Designing a nanobody against a methyltransferase THUMP domain

The target is the THUMP domain of ribosomal RNA large subunit methyltransferase K/L from Pasteurella multocida. The site is a helical surface that mixes hydrophobic, acidic and basic side chains.

Target sequence: TQYRVLLWTRLASRILLPIVTCKVYSDLDLYSAVVGQNWLDYFDEKAHFMVDFNGTNREIRHTQFGAMRVKDGIVDYFERVGKPRPNVDKSQPDIRIHAYLNREELVISLDL

Starting binder, a 122-residue nanobody: EVKLVESGGGLVQPGGSLRLSCAASGFTFRDYLMAWYRQTPGKQRDLVADIITADSTFYGDSVKGRFTISRDNTKNTVYLQMNSLKPEDTAVYYCTARKLLPRNPGERERSWGQGTQVTVSS

Here is the predicted structure of the unmutated complex.
């Protein structure tokens, strides 16, 4: 039950609940970290979600591929637990996933 | 073309063990997520276990602690060691493969083997 710290200027209008923090040296690291997370703790398969992926590094050079890996990992998690796939919906999502990659450090958060 | 051939199924008494093998060809084995599913008549196929690497595995709740999935990338083979078998483990077991890092959505389709029967009965 740790306190969350709001950033004062550039992120003051945005509340992020961190879910995954890990080191990412490859596309596989990214996917593995995401599929290994218990997403049912945060939303069920009826929710529409979107992924906003920011940052790149030597191995993940395009944010669109980073976003794809996060989406794939979430969808595959639901398949693993025997649930239907949740829908991806950029226009009216119920759940907004924020991923930030800085060098090898990845933080995936719910964007509240 | 992806080809998956299962072996090792059979009849075993409760409490016994079996080891399933799945020989894979037609793709770069290390680039694929390998999994075992099982199906009893009249029911959906259920995930038993999947594996990315030796350190990245997943098990269904009903088999956790009794089954072990492993892969040998030099032999292009995935295994399922099944210990402490119960009658409810009776099913057709399917080997599956799916590309880990697809470049296109169509590349995410799962490939299936023909299945191997496992029967746990006195």
């Amino acid at each position: 039950t740790q306190y969350r710290v709001l950033l004062w200027t550039r992120l003051a209008s945005r509340i992020l609940l961190p879910i995954v923090t890990c080191k990412v040296y490859s596309d596989l690291d990214l996917y593995s970290a995401v599929v290994g997370q218990n997403w049912l703790d945060y939303f069920d398969e009826k929710a529409h979600f979107m992924v906003d992926f920011n940052g790149t590094n030597r191995e993940i050079r395009h944010t669109q591929f980073g976003a794809m890996r996060v989406k794939d990992g979430i969808v595959d998690y639901f398949e693993r637990v025997g649930k239907p796939r949740p829908n991806v919906d950029k226009s009216q999502p119920d759940i907004r996933i924020h991923a930030y990659l800085n060098r090898e450090e990845l933080v995936i958060s719910l964007d509240l | 073309e992806v080809k998956l051939v299962e072996s090792g199924g059979g009849l075993v008494q409760p409490g016994g063990s079996l080891r399933l093998s799945c020989a894979a060809s037609g793709f770069t084995f290390r680039d694929y997520l390998m999994a075992w599913y099982r199906q009893t008549p009249g029911k959906q196929r259920d995930l038993v276990a999947d594996i990315i690497t030796a350190d990245s595995t997943f098990y269904g709740d009903s088999v956790k602690g009794r089954f072990t999935i492993s892969r040998d990338n030099t032999k292009n083979t995935v295994y399922l060691q099944m210990n402490s078998l119960k009658p409810e483990d009776t099913a057709v077991y399917y080997c599956t493969a799916r590309k880990l890092l697809p470049r296109n959505p169509g590349e995410r389709e799962r490939s299936w083997g023909q299945g191997t029967q496992v029967t746990v009965s006195s």

Numbering is sequential along each chain and follows no antibody scheme. Every mutation is in the binder, and each trial is compared with its parent, the best design so far. All structures and outcomes are computed predictions, so real binding may differ.

Problem 1. Does mutating serine 56 to asparagine, phenylalanine 58 to tyrosine and leucine 100 to alanine disrupt association with the target?

Solution. No, predicted association improves, and this becomes the parent. In CDR2, Ser56 only grazes target Ser32, whereas Asn56 hydrogen-bonds to it and rests against target Leu28. Tyr58 keeps the packing against target Arg80 and adds a hydrogen bond to its backbone. In CDR3, Ala100 gives up leucine's contacts with target Leu28 and Tyr31. The new hydrogen bonds may help, but no mutation is isolated.

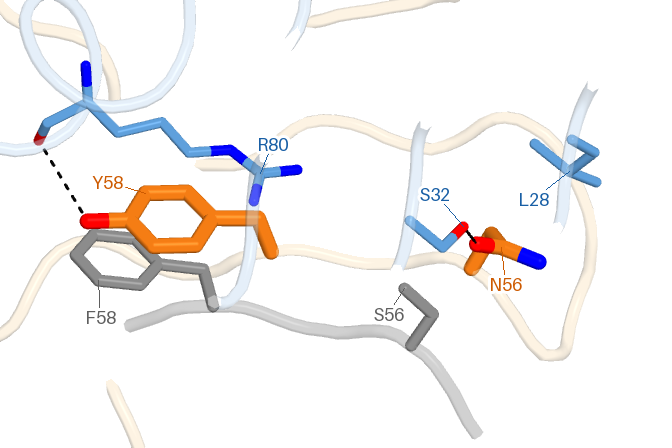
Phenylalanine 58 to tyrosine and serine 56 to asparagine, with old side chains gray, new ones orange, and target Leu28, Ser32 and Arg80 blue. The close-ups each come from a single predicted structure, whose polar contacts are dashed; the text goes by what most predictions agree on, which may be fewer bonds.

Problem 2. Does asparagine 104 to serine compromise binding relative to the parent?

Solution. No, predicted binding roughly matches the parent, which stays. Either small polar side chain at this CDR3 position only brushes target Met68.

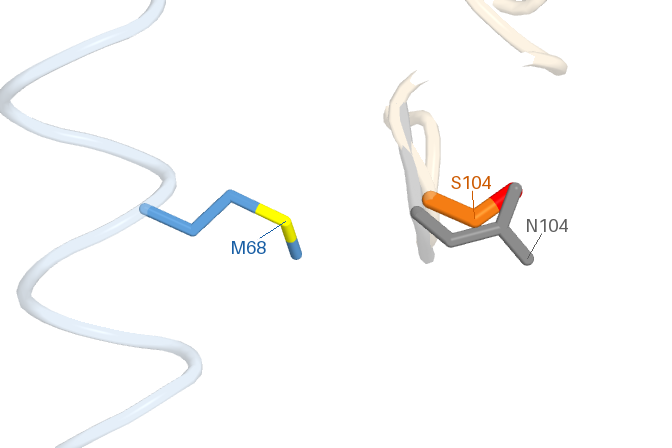
Asparagine 104 to serine, beside target Met68.

Problem 3. What happens with tyrosine 58 to aspartate, proline 102 to methionine and arginine 108 to lysine?

Solution. Predicted binding gets far weaker. In the parent, Tyr58 lies against target Arg80, the Pro102 backbone hydrogen-bonds to target Arg69, and Arg108 forms salt bridges with target Asp72 and Asp76. Three contact points change at once, and the variant cannot be placed reliably enough to read new contacts.

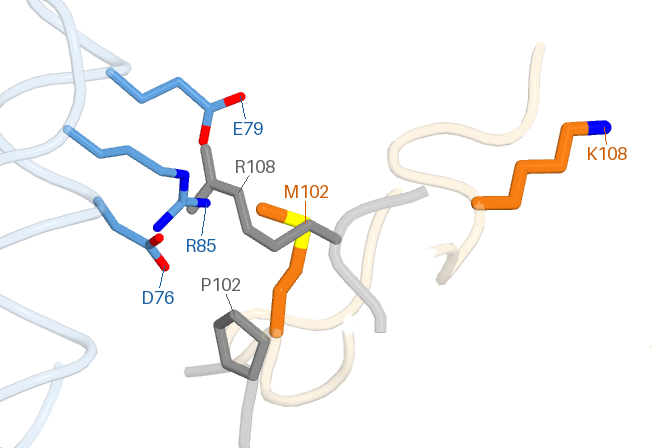
Proline 102 to methionine and arginine 108 to lysine, with the parent overlaid on the new pose near target Asp76, Glu79 and Arg85.

Problem 4. Do alanine 54 to proline, asparagine 104 to serine and glycine 106 to serine tend to improve or spoil binding?

Solution. They are predicted to spoil it badly, leaving the pose uncertain. None of the original residues makes a firm target contact, so contacts do not explain this. Ser104 alone is neutral in trial 2, which suggests an effect on loop shape from the other mutations or the combination.

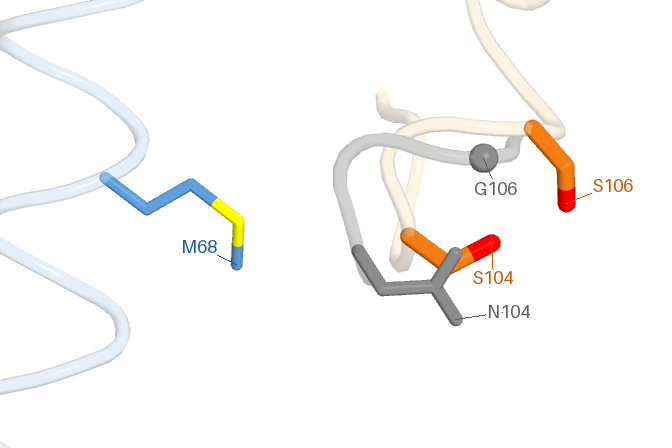
Asparagine 104 to serine and glycine 106 to serine, with target Met68.

Problem 5. Does binding rise after arginine 98 to lysine?

Solution. Yes, predicted binding rises, giving a new parent. In CDR3, Arg98 forms a salt bridge with target Asp76, while Lys98 pairs with both Asp76 and Glu79. Binder Ile52 gains packing against target Ser32 and Val35, though binder Tyr37 loses a hydrogen bond to target Glu79. Arginine reaches both acids in the starting design, so lysine's advantage may lie in a more compact fit.

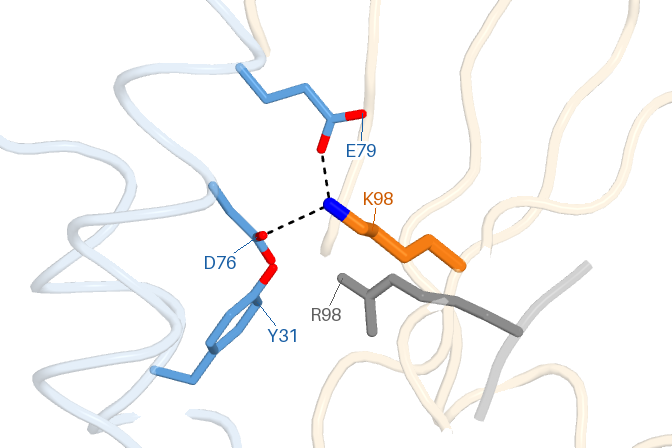
Arginine 98 to lysine, with target Tyr31, Asp76 and Glu79.

Problem 6. Does alanine 100 to leucine disrupt association?

Solution. No, modelled association is essentially unaffected, and the parent keeps alanine. Both side chains lean on target Tyr31, so extra bulk seems unnecessary. Binder Ile52 loses its contacts with target Ser32 and Val35 without an evident net cost.

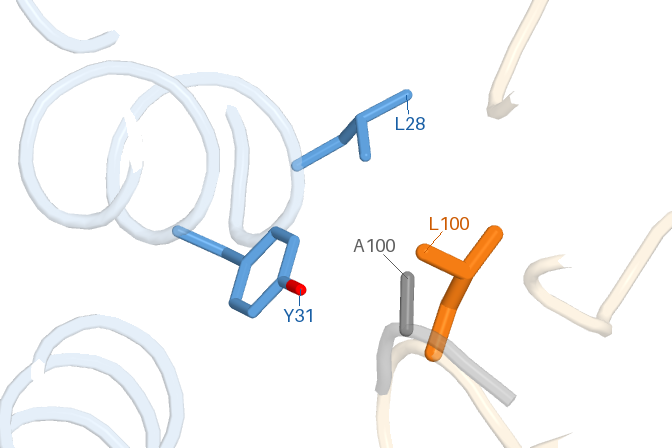
Alanine 100 to leucine, with target Leu28 and Tyr31.

Problem 7. Does arginine 108 to lysine compromise binding?

Solution. Yes, it compromises predicted binding. In CDR3, Arg108 lies against target Asp72 and forms salt bridges with both Asp72 and Asp76. Lys108 retains only the bridge to Asp72. The charge is the same, but arginine's broad guanidinium group probably spans these two acids better than lysine's single amino group.

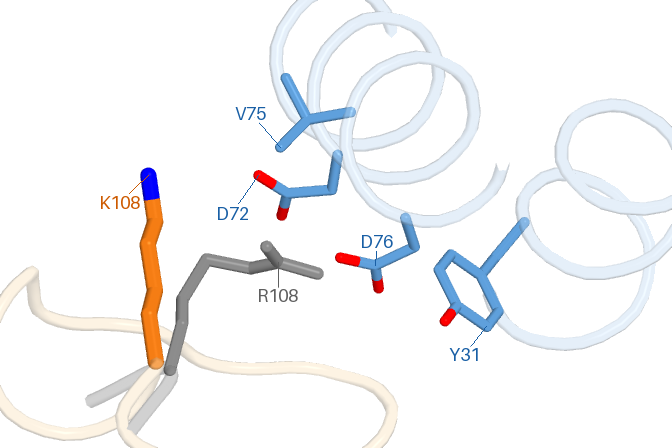
Arginine 108 to lysine, with target Tyr31, Asp72, Val75 and Asp76.

Problem 8. What happens with alanine 100 to isoleucine, leucine 101 to histidine and proline 102 to leucine?

Solution. Binding is expected to weaken. Ile100 keeps contact with target Tyr31 and adds packing and a backbone hydrogen bond to target Arg69. Leu102 trades proline's backbone hydrogen bond for packing against target Phe65, Met68 and Arg69. However, Leu101 nestles against target Asp27, Leu28 and Arg69, while the more polar His101 scarcely reaches Arg69. That loss may outweigh the gains.

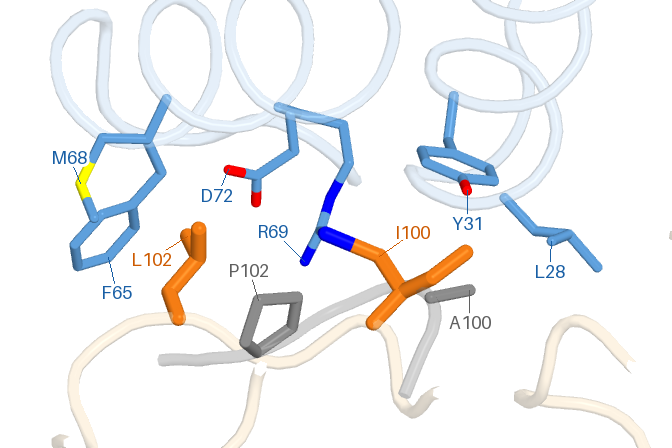
Proline 102 to leucine and alanine 100 to isoleucine, with target Tyr31, Phe65, Met68 and Arg69.

Problem 9. Do lysine 98 to tyrosine, alanine 100 to methionine and arginine 103 to valine improve or spoil binding?

Solution. They spoil predicted binding severely, and no dependable pose emerges. In the parent, Ala100 touches target Tyr31 and Arg103 skims target Phe65 and Met68. Tyrosine cannot replace the Lys98 salt bridges to target Asp76 and Glu79, a plausible cause that this trial does not isolate.

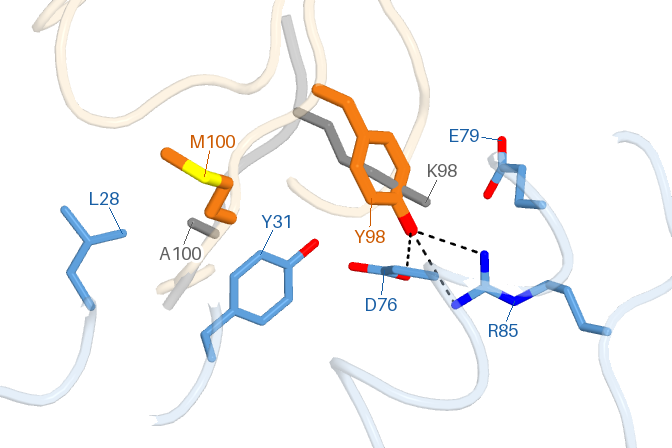
Lysine 98 to tyrosine and alanine 100 to methionine, with target Tyr31, Asp76 and Glu79.

Problem 10. Does binding rise after asparagine 56 to serine, tyrosine 58 to phenylalanine and alanine 100 to leucine?

Solution. No, computed binding falls when trial 1 is reversed. Ser56 loses asparagine's hydrogen bond to the backbone of target Ser32, while Phe58 and Leu100 still meet target Arg80 and Tyr31, respectively. Since Leu100 alone is neutral in trial 6, the cost probably lies at position 56, 58 or both.

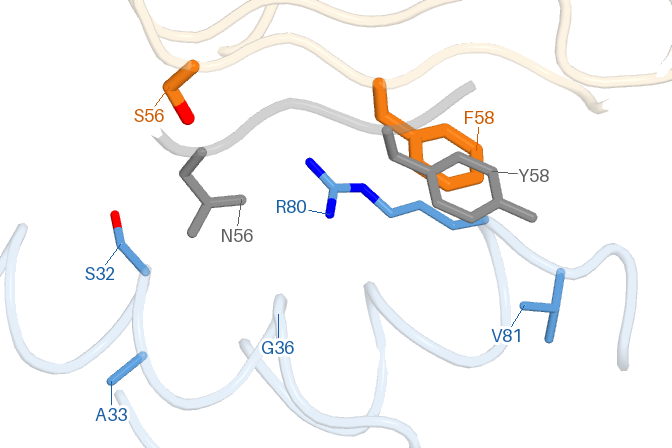
Tyrosine 58 to phenylalanine and asparagine 56 to serine, with target Ser32, Arg80 and Val81.

Problem 11. Does mutating leucine 33 to lysine, lysine 98 to arginine and leucine 101 to tyrosine disrupt association?

Solution. Yes, predicted association weakens. In CDR1, Leu33 grazes target Tyr31, whereas Lys33 brings a positive charge near target Arg80. Arg98 still bridges target Asp76 and Glu79 and adds a hydrogen bond to target Tyr31, and Tyr101 keeps leucine's packing partners. Charge repulsion and the reversal of trial 5 may both contribute.

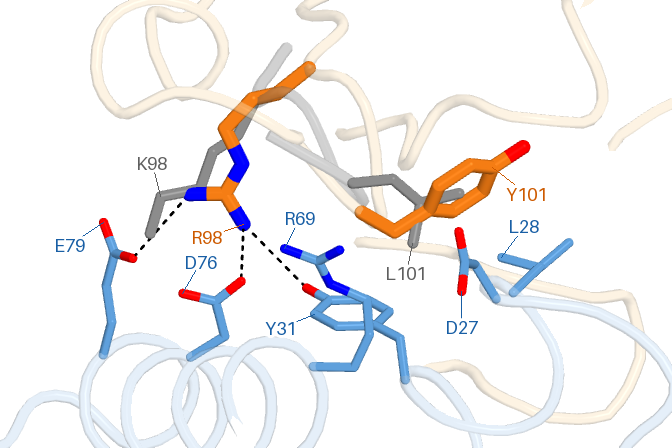
Leucine 101 to tyrosine and lysine 98 to arginine, with target Asp27, Leu28, Tyr31, Arg69, Asp76 and Glu79.

Problem 12. Do arginine 30 to tryptophan, isoleucine 52 to phenylalanine and arginine 110 to histidine compromise binding?

Solution. Yes, predicted binding is far worse, with no trustworthy pose. In the parent, Arg30 hardly reaches target Leu28, Ile52 fits against target Leu28, Tyr31, Ser32 and Val35, and Arg110 pairs with target Glu79. Phenylalanine may crowd that patch, and a mostly neutral histidine would be a poor salt bridge partner.

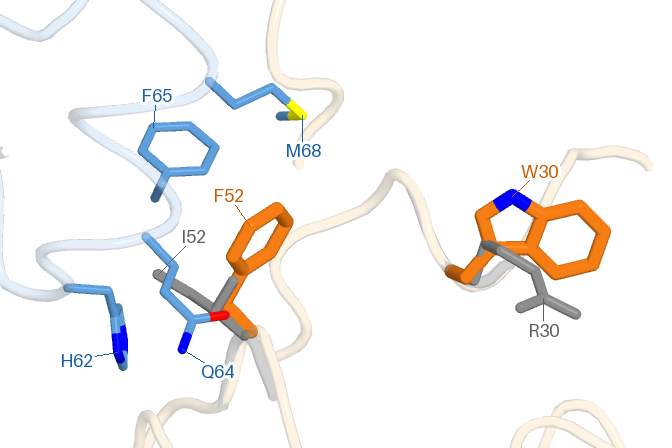
Isoleucine 52 to phenylalanine and arginine 30 to tryptophan, with the parent overlaid on the new pose near target His62, Gln64, Phe65 and Met68.

Problem 13. What happens with alanine 100 to leucine, proline 105 to arginine and glutamate 109 to arginine?

Solution. Modelled binding gets weaker. Leu100 touches target Leu28 as well as Tyr31, and positions 105 and 109 have no stable target contact before or after. Their contacts offer no explanation, though altered CDR3 shape or charge could matter, as binder Arg108 now sits near the similarly charged target Arg85.

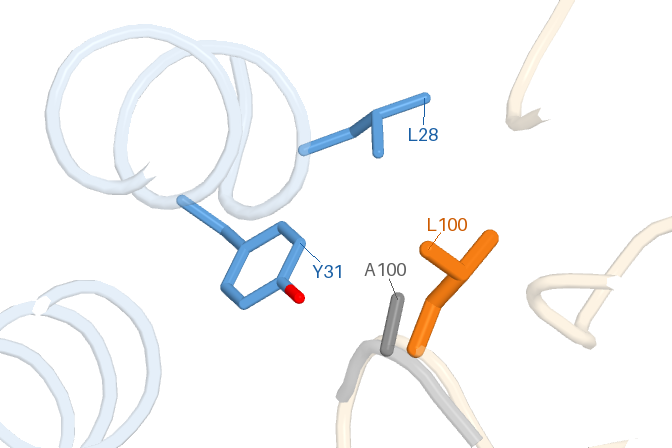
Alanine 100 to leucine, beside target Leu28 and Tyr31.

Problem 14. Does tyrosine 58 to aspartate tend to improve or spoil binding?

Solution. It is predicted to spoil it greatly. Asp58 still touches target Arg80 and even adds a salt bridge, while binder Ile52 loses target Val35 and binder Ala100 loses target Tyr31. A broad aromatic ring apparently suits this arginine better than a small acid, which is costly to strip of water. Binder Asp50 also already supplies Arg80 with an opposite charge.

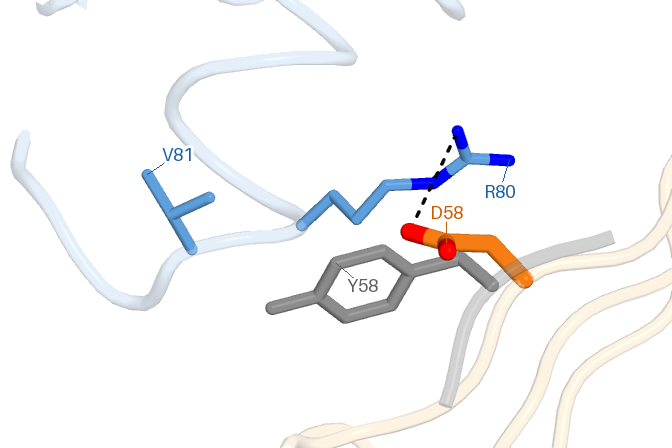
Tyrosine 58 to aspartate, with target Arg80 and Val81.

Problem 15. Does binding rise after tyrosine 58 to tryptophan, leucine 101 to aspartate and proline 102 to methionine?

Solution. No, predicted binding falls steeply and the pose is unreliable. Asp101 puts an acid where leucine lies against target Asp27, inviting repulsion. Tryptophan adds bulk beside target Arg80, and losing proline may loosen the backbone that meets target Arg69. Any of these could contribute.

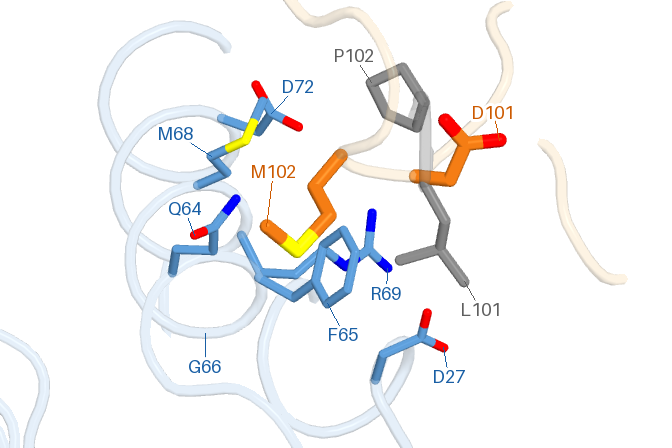
Proline 102 to methionine and leucine 101 to aspartate, with target Asp27, Phe65, Met68 and Arg69.

Problem 16. Does mutating leucine 33 to tyrosine, aspartate 50 to tryptophan and arginine 108 to asparagine disrupt association?

Solution. Yes, computed association is severely disrupted, and the binder has no clear placement. Leu33 makes little contact in the parent, but Asp50 pairs with target Arg80, and Arg108 with target Asp72 and Asp76. Neutral replacements cannot form these salt bridges, which probably contributes to the loss.

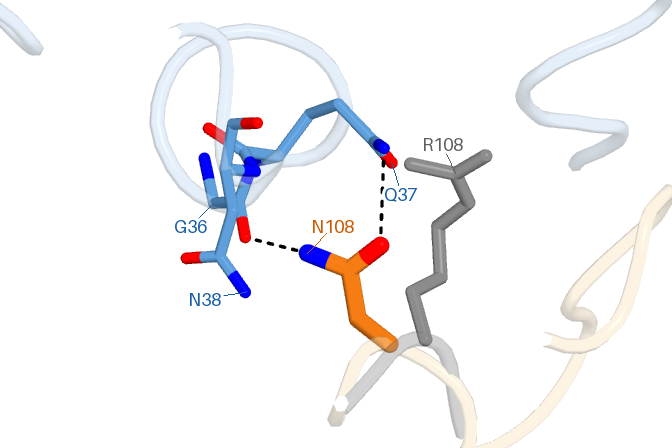
Arginine 108 to asparagine, with the parent overlaid on the new pose near target Gly36, Gln37 and Asn38.

Problem 17. Do aspartate 31 to leucine, alanine 54 to proline and lysine 99 to asparagine compromise binding?

Solution. No, they are a predicted improvement and join the parent. These positions, one in each CDR, make no consistent target contact before or after, so contacts do not explain the gain. An effect on loop shape is possible. Pro54 also appears in trial 4, so it is evidently tolerated in at least some combinations.

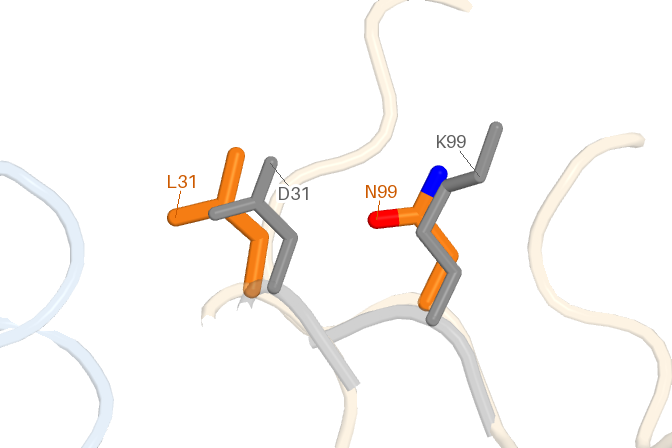
Aspartate 31 to leucine and lysine 99 to asparagine, with no target residue close enough to draw.

Problem 18. What happens with aspartate 50 to glutamine, isoleucine 52 to histidine and asparagine 56 to glutamate?

Solution. Expected binding becomes far weaker, without a credible pose. In the parent, Asp50 forms a salt bridge with target Arg80, Ile52 rests on target Tyr31, Ser32 and Val35, and Asn56 hydrogen-bonds to target Arg80 and the Ser32 backbone. Moving the charge and making position 52 polar probably upsets this CDR2 arrangement.

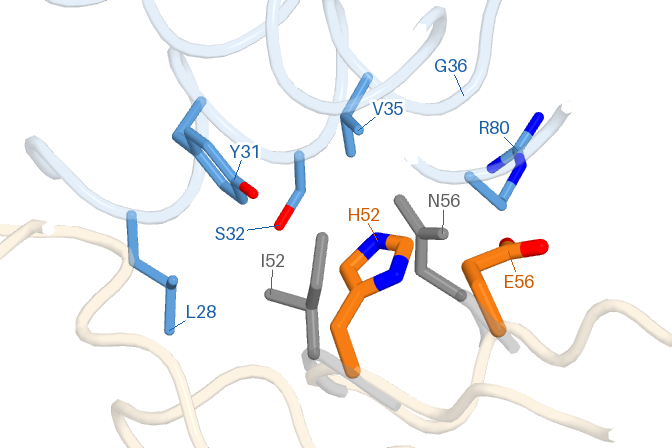
Isoleucine 52 to histidine and asparagine 56 to glutamate, with target Tyr31, Ser32, Val35 and Arg80.

Problem 19. Does arginine 103 to glutamine improve or spoil binding?

Solution. It seems to do neither in the prediction, so the parent stays. Arg103 skims target Phe65 and Met68, and Gln103 adds only a glancing contact with target Arg69. Charge appears to matter little here.

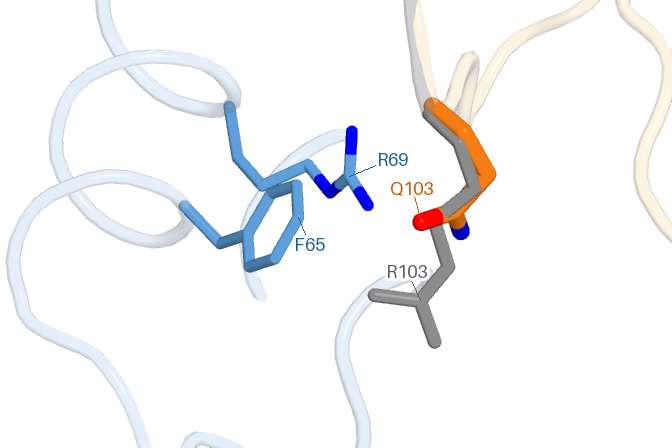
Arginine 103 to glutamine, with target Phe65 and Arg69.

The best design is that of trial 17, which also carries the mutations of trials 1 and 5. It is predicted to bind far better than the start, with a confidently modelled interface.

Final sequence: EVKLVESGGGLVQPGGSLRLSCAASGFTFRLYLMAWYRQTPGKQRDLVADIITPDNTYYGDSVKGRFTISRDNTKNTVYLQMNSLKPEDTAVYYCTAKNALPRNPGERERSWGQGTQVTVSS

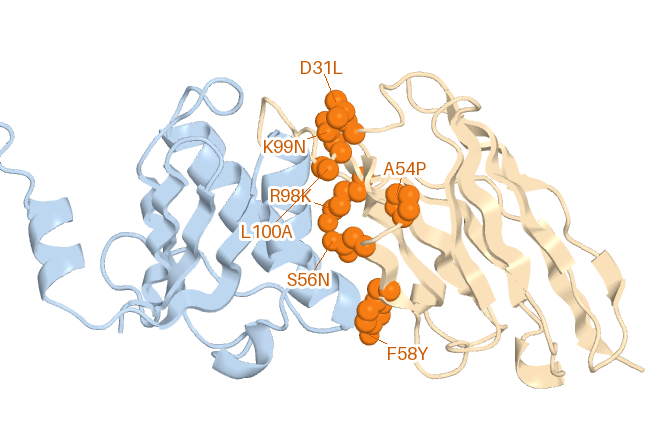
The final complex, with the target pale blue, the binder pale orange and side chains that differ from the start as orange spheres.

The predictions favor a CDR2 that combines packing with polar contacts: acidic Asp50 and aromatic Tyr58 at target Arg80, supported by framework Leu47; aliphatic Ile52 against target Tyr31 and Val35; and Asn56 hydrogen-bonding to target Ser32 and Arg80.

In CDR3, they favor positive side chains facing the target's acids: Lys98 for Asp76 and Glu79, Arg108 for Asp72 and Asp76, and Arg110 for Glu79. Hydrophobic Leu101 and the Pro102 backbone meet target Arg69, while alanine suffices at 100. The preferences at 58, 98 and 108 are best supported, because single mutations reveal them.

The predictions argue against aspartate at 58 and against treating lysine and arginine as interchangeable. Less certainly, since these mutations come in groups, they discourage removing the charges at 50, 98, 108 or 110, placing a ring at 52, making 101 strongly polar, or adding positive charge near target Arg80.